Binder replacements against an Asp23/Gls24 family protein

The target was an Asp23/Gls24 family envelope stress response protein from Oscillospiraceae, possibly a single domain of it.

Target sequence: MLFKTKGELGMICVRDRAIKTIASHVACSCYGVIGLANKGIKKSFLSATDALEDAIKVTYSNGLIIDIHIYVSYGMNIQTISQNILETLTYTLNDSFGLKVNKVNVHVDGIRMDK

Starting minibinder sequence: MEVVEVRLNGRTYRLRLPPSYARGVREGRFEVRQLPPPRAPRRRARAMFIILTPDGDPVLARVEPQ

Here is the predicted structure of the unmutated complex.
């Protein structure tokens, strides 16, 4: 899936890989998120801390639909975490790429006692 | 991997990038954008940048600690 945006140097293609990379960054930077719910081993130098294909799905229907699977800290308010991810990701994609976001679905796959 | 210095909004950041991306940034062929911080960040969220290319995949780079 390819999206185009205007850059300083001309048109830039935005692939779903880029959207997944941004979504991973946003989710992992939010309060209460321990990490993505993934099974993968990372082999890329640039994404050594990110495992994108197992935890994040991007589709399009009247805007981006992004599904993110996360682990959260014990005792966290899941609704609050989900709202923070949705708001940050929506703003980031719109601000950085001019992309419309339809939905952000946050799936809490587990709760961890990461102290 | 190569370290490139990028000047944005009066500040200089050091980014570690693959050689082809570092070259593109040094030569002004690739755009660098700072991603906004999350609304409720973890303590001490590090600055994150995305490198936009005309034909290739974008990459993320965290600011180098030095």
């Amino acid at each position: 899936m390819l999206f185009k945006t205007k850059g300083e140097l001309g048109m830039i293609c935005v692939r779903d890989r880029a959207i997944k990379t941004i979504a991973s960054h946003v989710a992992c930077s939010c309060y209460g998120v321990i990490g993505l719910a993934n099974k993968g081993i990372k082999k890329s130098f640039l994404s050594a801390t990110d495992a994108l294909e197992d935890a994040i799905k991007v589709t399009y229907s009247n805007g981006l639909i992004i599904d993110i699977h996360i682990y959260v800290s014990y005792g966290m308010n899941i609704q609050t975490i989900s709202q923070n991810i949705l708001e940050t990701l929506t703003y980031t994609l719109n601000d950085s790429f001019g992309l419309k976001v339809n939905k952000v679905n946050v799936h809490v796959d587990g709760i961890r006692m990461d102290k | 991997m190569e370290v490139v210095e990028v000047r944005l909004n009066g500040r200089t950041y050091r980014l570690r990038l693959p050689p082809s991306y570092a070259r593109g940034v040094r030569e002004g062929r690739f755009e660098v954008r700072q991603l906004p911080p999350p609304r409720a960040p973890r303590r001490r969220a590090r600055a994150m940048f995305i490198i936009l290319t005309p034909d290739g995949d974008p990459v993320l780079a965290r600011v180098e600690p030095q």

All structures and outcomes here were computed from models of the interface, not measured.

The first variant changed binder arginine 39 to asparagine and proline 41 to arginine. Predicted binding was essentially unchanged. Arg39 had formed a salt bridge with target Glu87 and a backbone hydrogen bond to Thr88, while neither new loop residue held a steady contact. Binder Ile50 picked up target Ala18 and Thr21, which may have offset the loss.

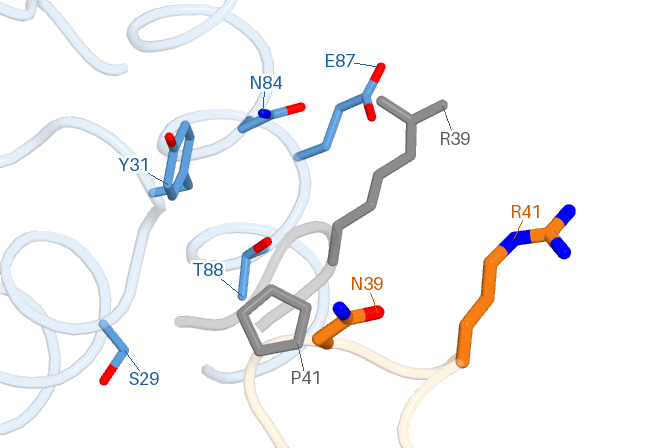
Arginine 39 to asparagine and proline 41 to arginine near target Ser29, Tyr31 and Glu87, with old side chains gray, new ones orange and target residues blue. The close-ups each come from a single predicted structure, whose polar contacts are dashed; a bond that most other predictions lack is treated as absent in the text.

Changing glutamate 5 to threonine, in the binder's first strand, was predicted to be harmless. Neither side chain engaged the target steadily, and the starting design remained the incumbent.

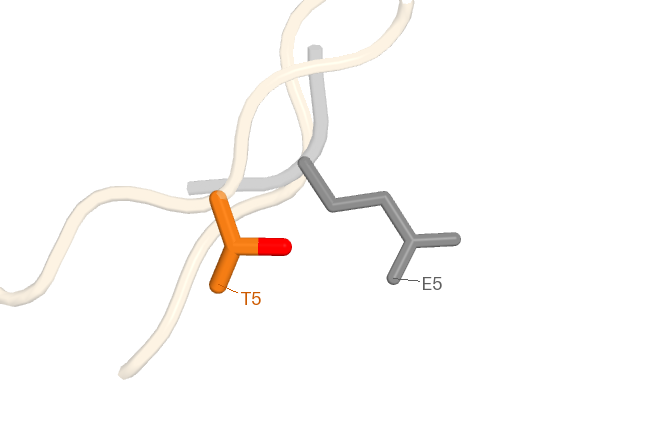
Glutamate 5 to threonine, with no target residue close enough to draw.

Binder arginine 29 to methionine with alanine 40 to serine left predicted affinity about level. Arg29 had only grazed target Leu9. Ala40 had rested against target Asn84 and shared a backbone hydrogen bond with target Tyr31, and Ser40 kept neither, suggesting that these loop contacts were dispensable.

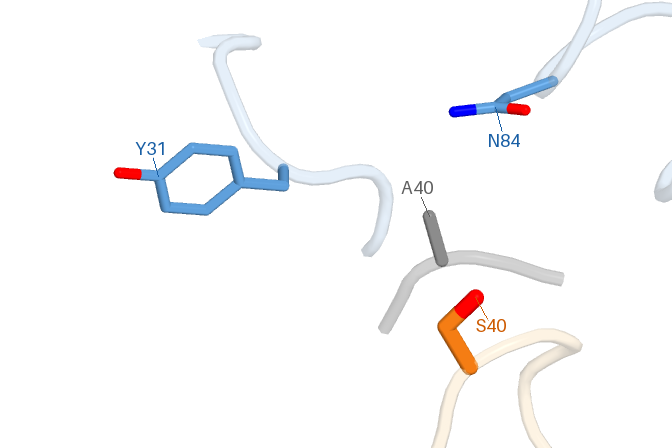
Alanine 40 to serine near target Tyr31 and Asn84.

With binder glutamate 31 to serine and arginine 62 to glutamine, predicted binding hardly moved. Glu31, on the third strand, had hydrogen-bonded to the backbone of target Glu8 but also brought two negative charges together. Serine removed both features, which may have cancelled out, and only brushed target Ile12. Position 62 had no steady contact in either form.

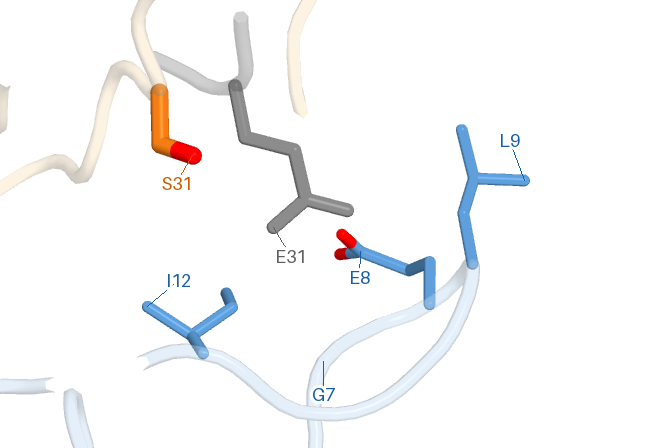
Glutamate 31 to serine near target Gly7, Glu8, Leu9 and Ile12.

Binder leucine 35 to phenylalanine together with leucine 52 to valine gave a large predicted loss, and the complex could not be modelled reliably. Leu35 had lain loosely by target His25, Thr92 and Ser96, while Leu52, on the fourth strand, had covered Ile12 and Phe97. Crowding by the ring or the shorter reach of valine could have been responsible.

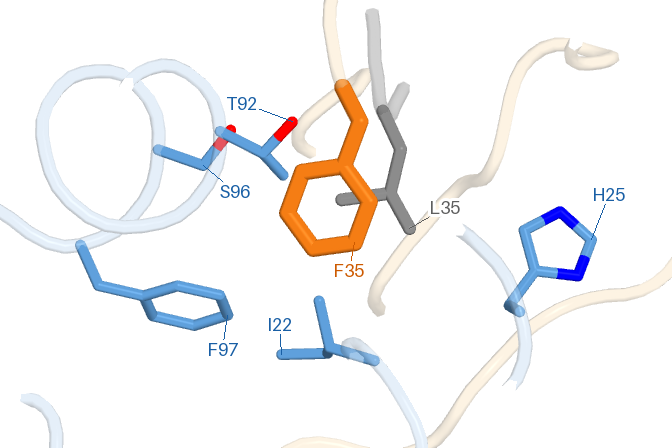
Leucine 35 to phenylalanine near target Ile22, His25, Thr92, Ser96 and Phe97.

On its own, binder proline 36 to asparagine was predicted to be neutral. This loop proline had leaned on target Tyr91 and Thr92, and asparagine kept only Tyr91. The rigid ring was apparently not required, and the incumbent stayed.

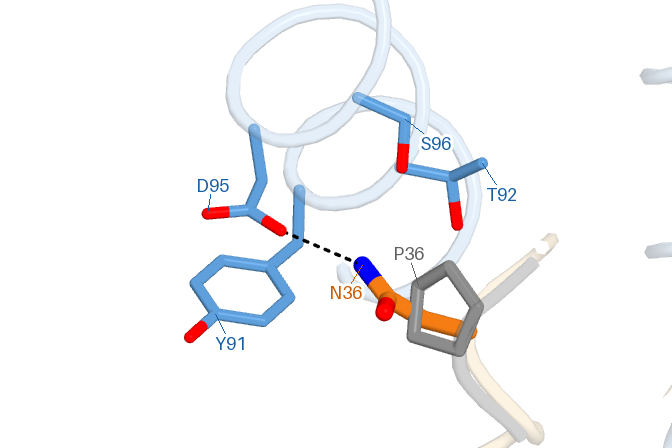
Proline 36 to asparagine near target Tyr91, Thr92, Asp95 and Ser96.

Binder glutamate 31 to tyrosine with arginine 62 to proline produced a large predicted gain and became the incumbent. The charge clash with target Glu8 disappeared, and the tyrosine nestled against Ile12 and Phe97 while hydrogen-bonding to the Ser96 backbone. Binder Arg33 moved its hydrogen bond from that backbone to the one of target Asp95 and added a salt bridge with Asp95. Since serine had removed the clash without benefit, the aromatic packing probably mattered, although Pro62, with no steady contact, could not be excluded.

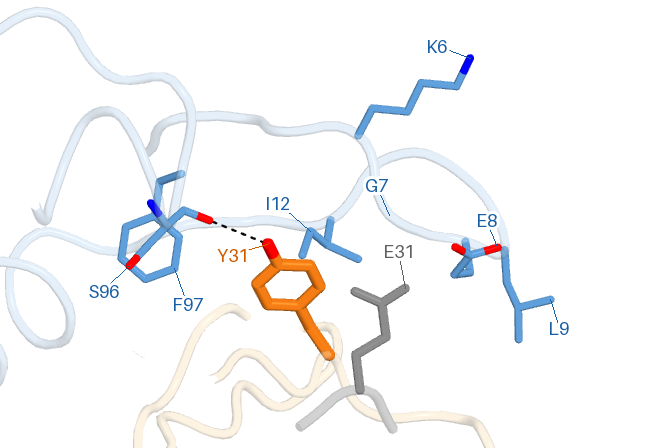
Glutamate 31 to tyrosine near target Glu8, Ile12, Ser96 and Phe97.

When binder leucine 52 to arginine was tried, predicted affinity fell sharply and no dependable binding arrangement emerged. The leucine had sat against target Phe97. A long, charged side chain was probably a poor match for that nonpolar surface.

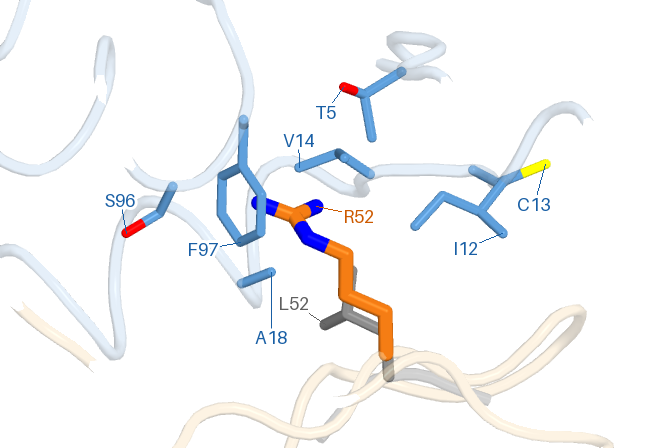
Leucine 52 to arginine near target Ile12, Val14 and Phe97, with the variant laid onto the earlier design's pose.

Binder leucine 60 to arginine, on the fifth strand, was predicted to be harmful. Leucine had spanned Thr21 and His25 on a target helix, whereas arginine met only Thr21. Binder Arg33 also traded target Asp95 for Glu8, so the cost may have extended beyond the local packing.

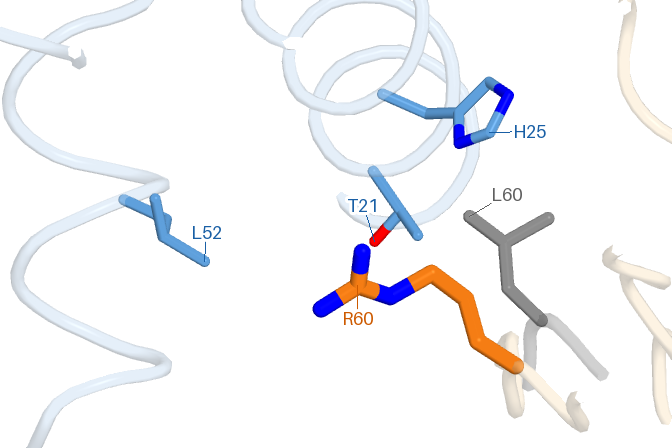
Leucine 60 to arginine near target Thr21, His25 and Leu52.

After binder proline 36 to glutamate and arginine 42 to glutamate, predicted binding was reduced. Glu36 still touched target Tyr91 but placed a negative charge near Asp95. Glu42 stayed against target Ser29 but lacked the hydrogen bonds that Arg42 had made to the backbone of Ser29 and Val33. Either change could have explained the drop.

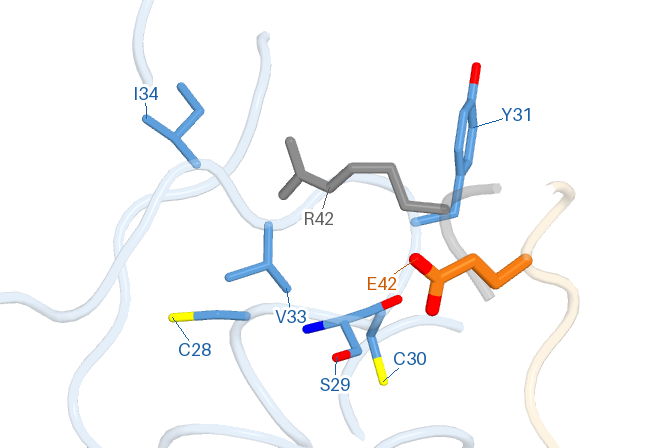
Arginine 42 to glutamate near target Cys28, Ser29, Cys30, Tyr31 and Val33.

Binder proline 36 to arginine with proline 58 to phenylalanine made little predicted difference and was not kept. Arg36 retained target Tyr91 but not Thr92, and Phe58 added Thr21 to the proline's contacts with target Arg17 and Ala18. Binder Tyr31 moved from target Ser96 and Phe97 toward Glu8, Leu9 and Gly10, so gains and losses may have balanced.

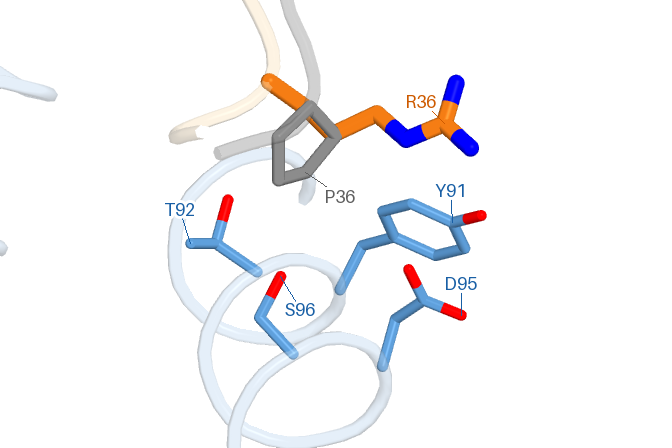
Proline 36 to arginine near target Tyr91, Thr92, Asp95 and Ser96.

Pairing binder isoleucine 50 to valine with leucine 60 to arginine caused a steep predicted loss, with no trustworthy model of the complex. Ile50, on the fourth strand, had reached both target Ile22 and Phe97. Arg60 alone had cost less, suggesting that shortening this hydrophobic side chain added to the damage.

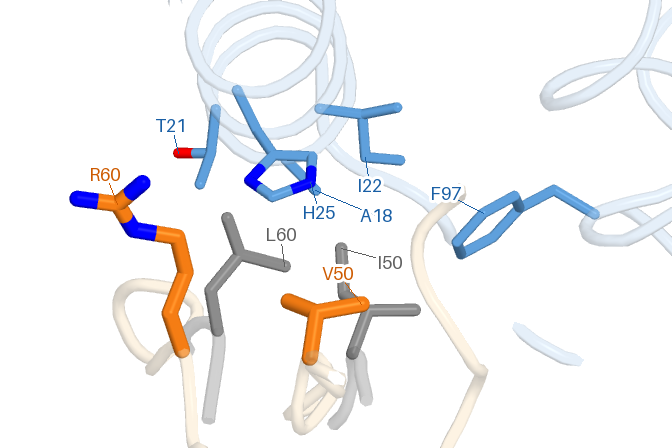
Isoleucine 50 to valine and leucine 60 to arginine near target Thr21, Ile22, His25 and Phe97.

With binder valine 63 to glycine, predicted affinity rose, and this variant became the incumbent. Neither loop residue held a steady target contact, and the only change elsewhere was that binder Ala40 left target Asn84. The contacts did not explain the gain.

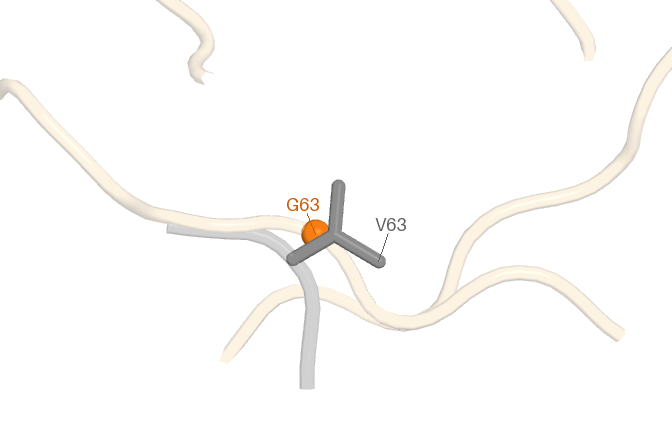
Valine 63 to glycine, with no target residue close enough to draw.

Binder isoleucine 50 to tryptophan plus proline 58 to lysine was predicted to be very harmful, and the binder's placement became uncertain. Tryptophan may have been too bulky for the space by target Ile22 and Phe97, and lysine may have been repelled by target Arg17, which Pro58 had touched.

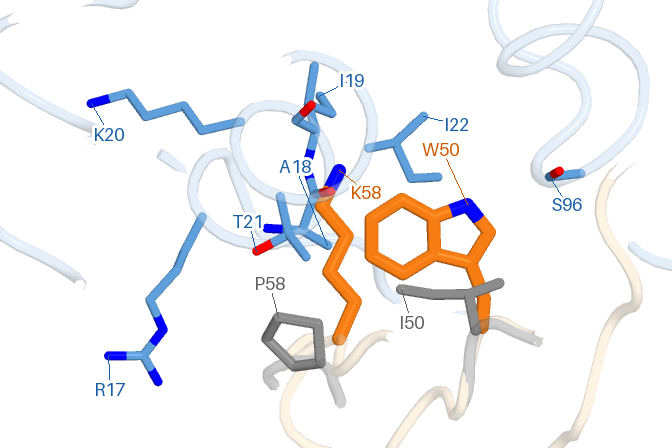
Isoleucine 50 to tryptophan and proline 58 to lysine near target Arg17, Ala18 and Ile22, with the variant laid onto the earlier design's pose.

Replacing binder arginine 33 with methionine, alone, brought a large predicted loss. Methionine lay against target Ser96 and Phe97 but could not supply the salt bridge or hydrogen bond to Asp95. Binder Tyr31 also lost its hold on Ser96 and Phe97, so the arginine seemed to support its neighbour as well as pairing charges.

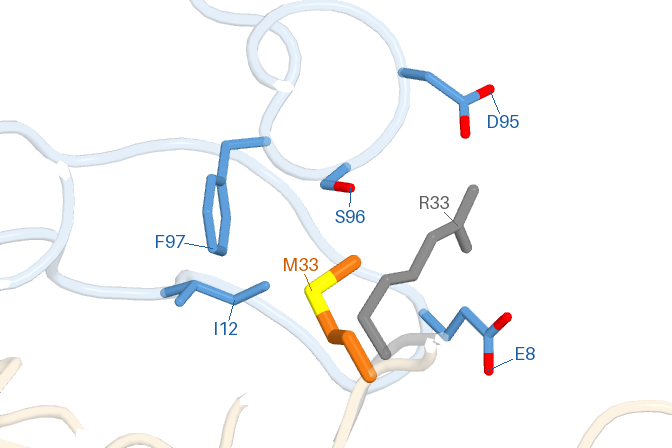
Arginine 33 to methionine near target Asp95, Ser96 and Phe97.

For binder isoleucine 50 to leucine with aspartate 55 to serine, predicted affinity fell. Leucine kept target Phe97 but lost Ile22, hinting that branching mattered as well as size. Position 55, in a loop, only skimmed target Cys13 and Arg15 in either form, though losing a negative charge near Arg15 could have contributed.

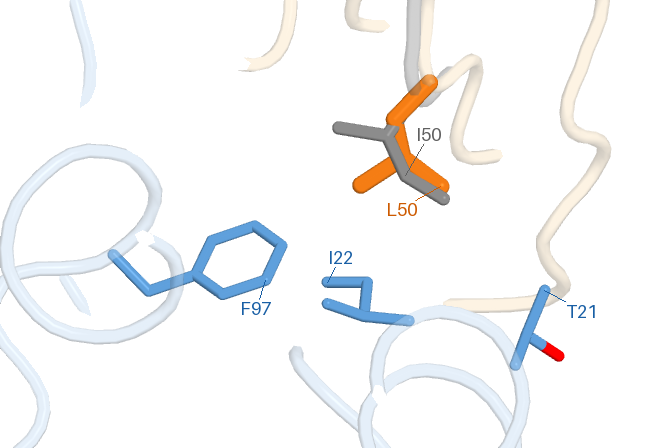
Isoleucine 50 to leucine near target Thr21, Ile22 and Phe97.

Binder glutamine 34 to glutamate with arginine 39 to asparagine reduced predicted binding. Asn39 exchanged target Glu87 and Thr88 for contacts along the Ser29 to Tyr31 stretch, while binder Arg33 lost Asp95. Asn39 had been tolerated in an earlier pairing, so one plausible cause was the new negative charge at position 34, where glutamine had lightly touched target Asp95.

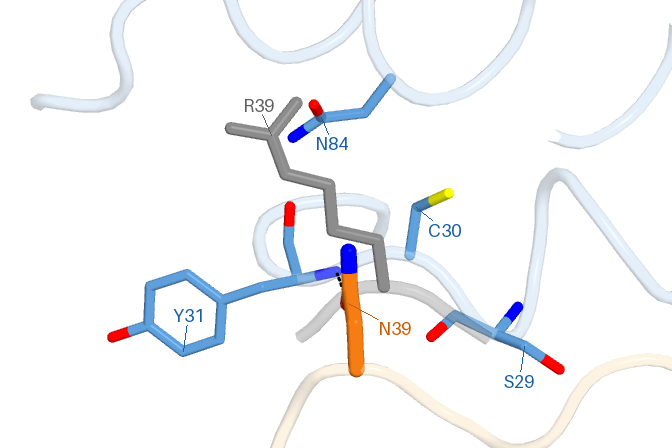
Arginine 39 to asparagine near target Ser29, Cys30, Tyr31 and Asn84, with the old binder laid onto the new pose.

Binder arginine 33 to glutamine with proline 36 to tyrosine was a predicted loss. Like methionine, glutamine settled against target Ser96 and Phe97 and gave up Asp95. Tyr36 lost target Tyr91 and Thr92 and only grazed Thr88 and Ser96. The result fitted a need for positive charge at position 33 without isolating it.

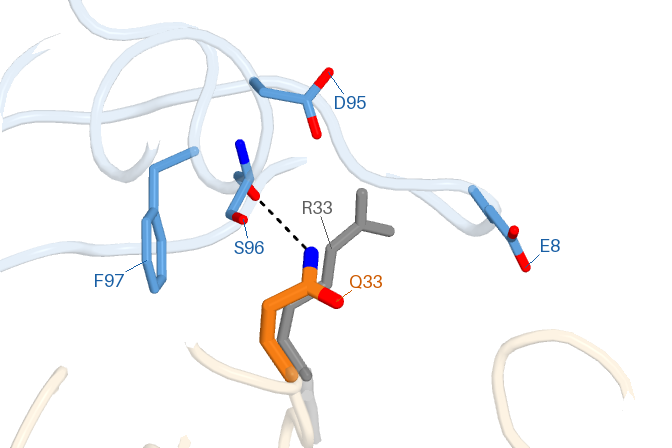
Arginine 33 to glutamine near target Glu8, Asp95, Ser96 and Phe97.

With binder proline 41 to methionine, predicted affinity fell steeply. The proline had only brushed target Ser29 and Tyr31, and methionine made no steady contact, yet the binder shifted position and its Arg33 lost target Asp95. Arginine had been tolerated here alongside Asn39, so a simple need for proline did not explain the shift.

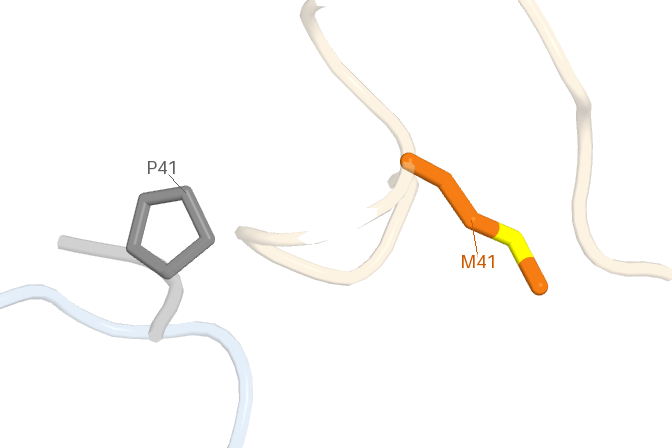
Proline 41 to methionine, with the old binder laid onto the new pose and no target residue close enough to draw.

The best design carried glutamate 31 to tyrosine, arginine 62 to proline and valine 63 to glycine. Its predicted binding was greatly improved over the start, and its interface was modelled with confidence.

Final sequence: MEVVEVRLNGRTYRLRLPPSYARGVREGRFYVRQLPPPRAPRRRARAMFIILTPDGDPVLAPGEPQ

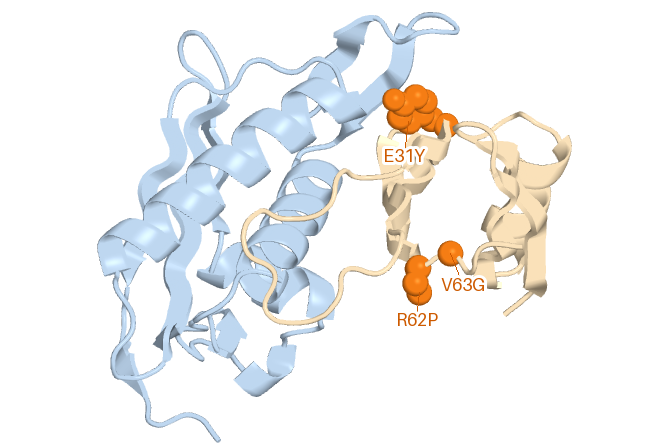
The final complex, with the target pale blue, the binder pale orange and side chains that differ from the start as orange spheres.

The predictions favored hydrophobic cover for the target surface around Phe97, with a charge pair beside it. Binder Tyr31 supplied an aromatic ring against target Ile12 and Phe97, Ile50 bridged Ile22 and Phe97, and Leu52 also lay on Phe97, while Leu60 covered Thr21 and His25. Binder Arg33 paired with target Asp95, and every variant that broke this salt bridge had lower predicted affinity. Around this core, binder Met48 met target His25, Asp57 paired with Arg15 and Arg17, and Arg42 hydrogen-bonded to the backbone of Cys28, Ser29 and Val33. The predictions also favored glycine at binder position 63, for unclear reasons, and tolerated some change at 36, 39, 40 and 58.

They disfavored arginine at binder positions 52 and 60, methionine at 41 and loss of the arginine at 33. On the weaker evidence of paired replacements, they also argued against changing the size or branching of Ile50, and against acidic residues at 34 or 36, near target Asp95.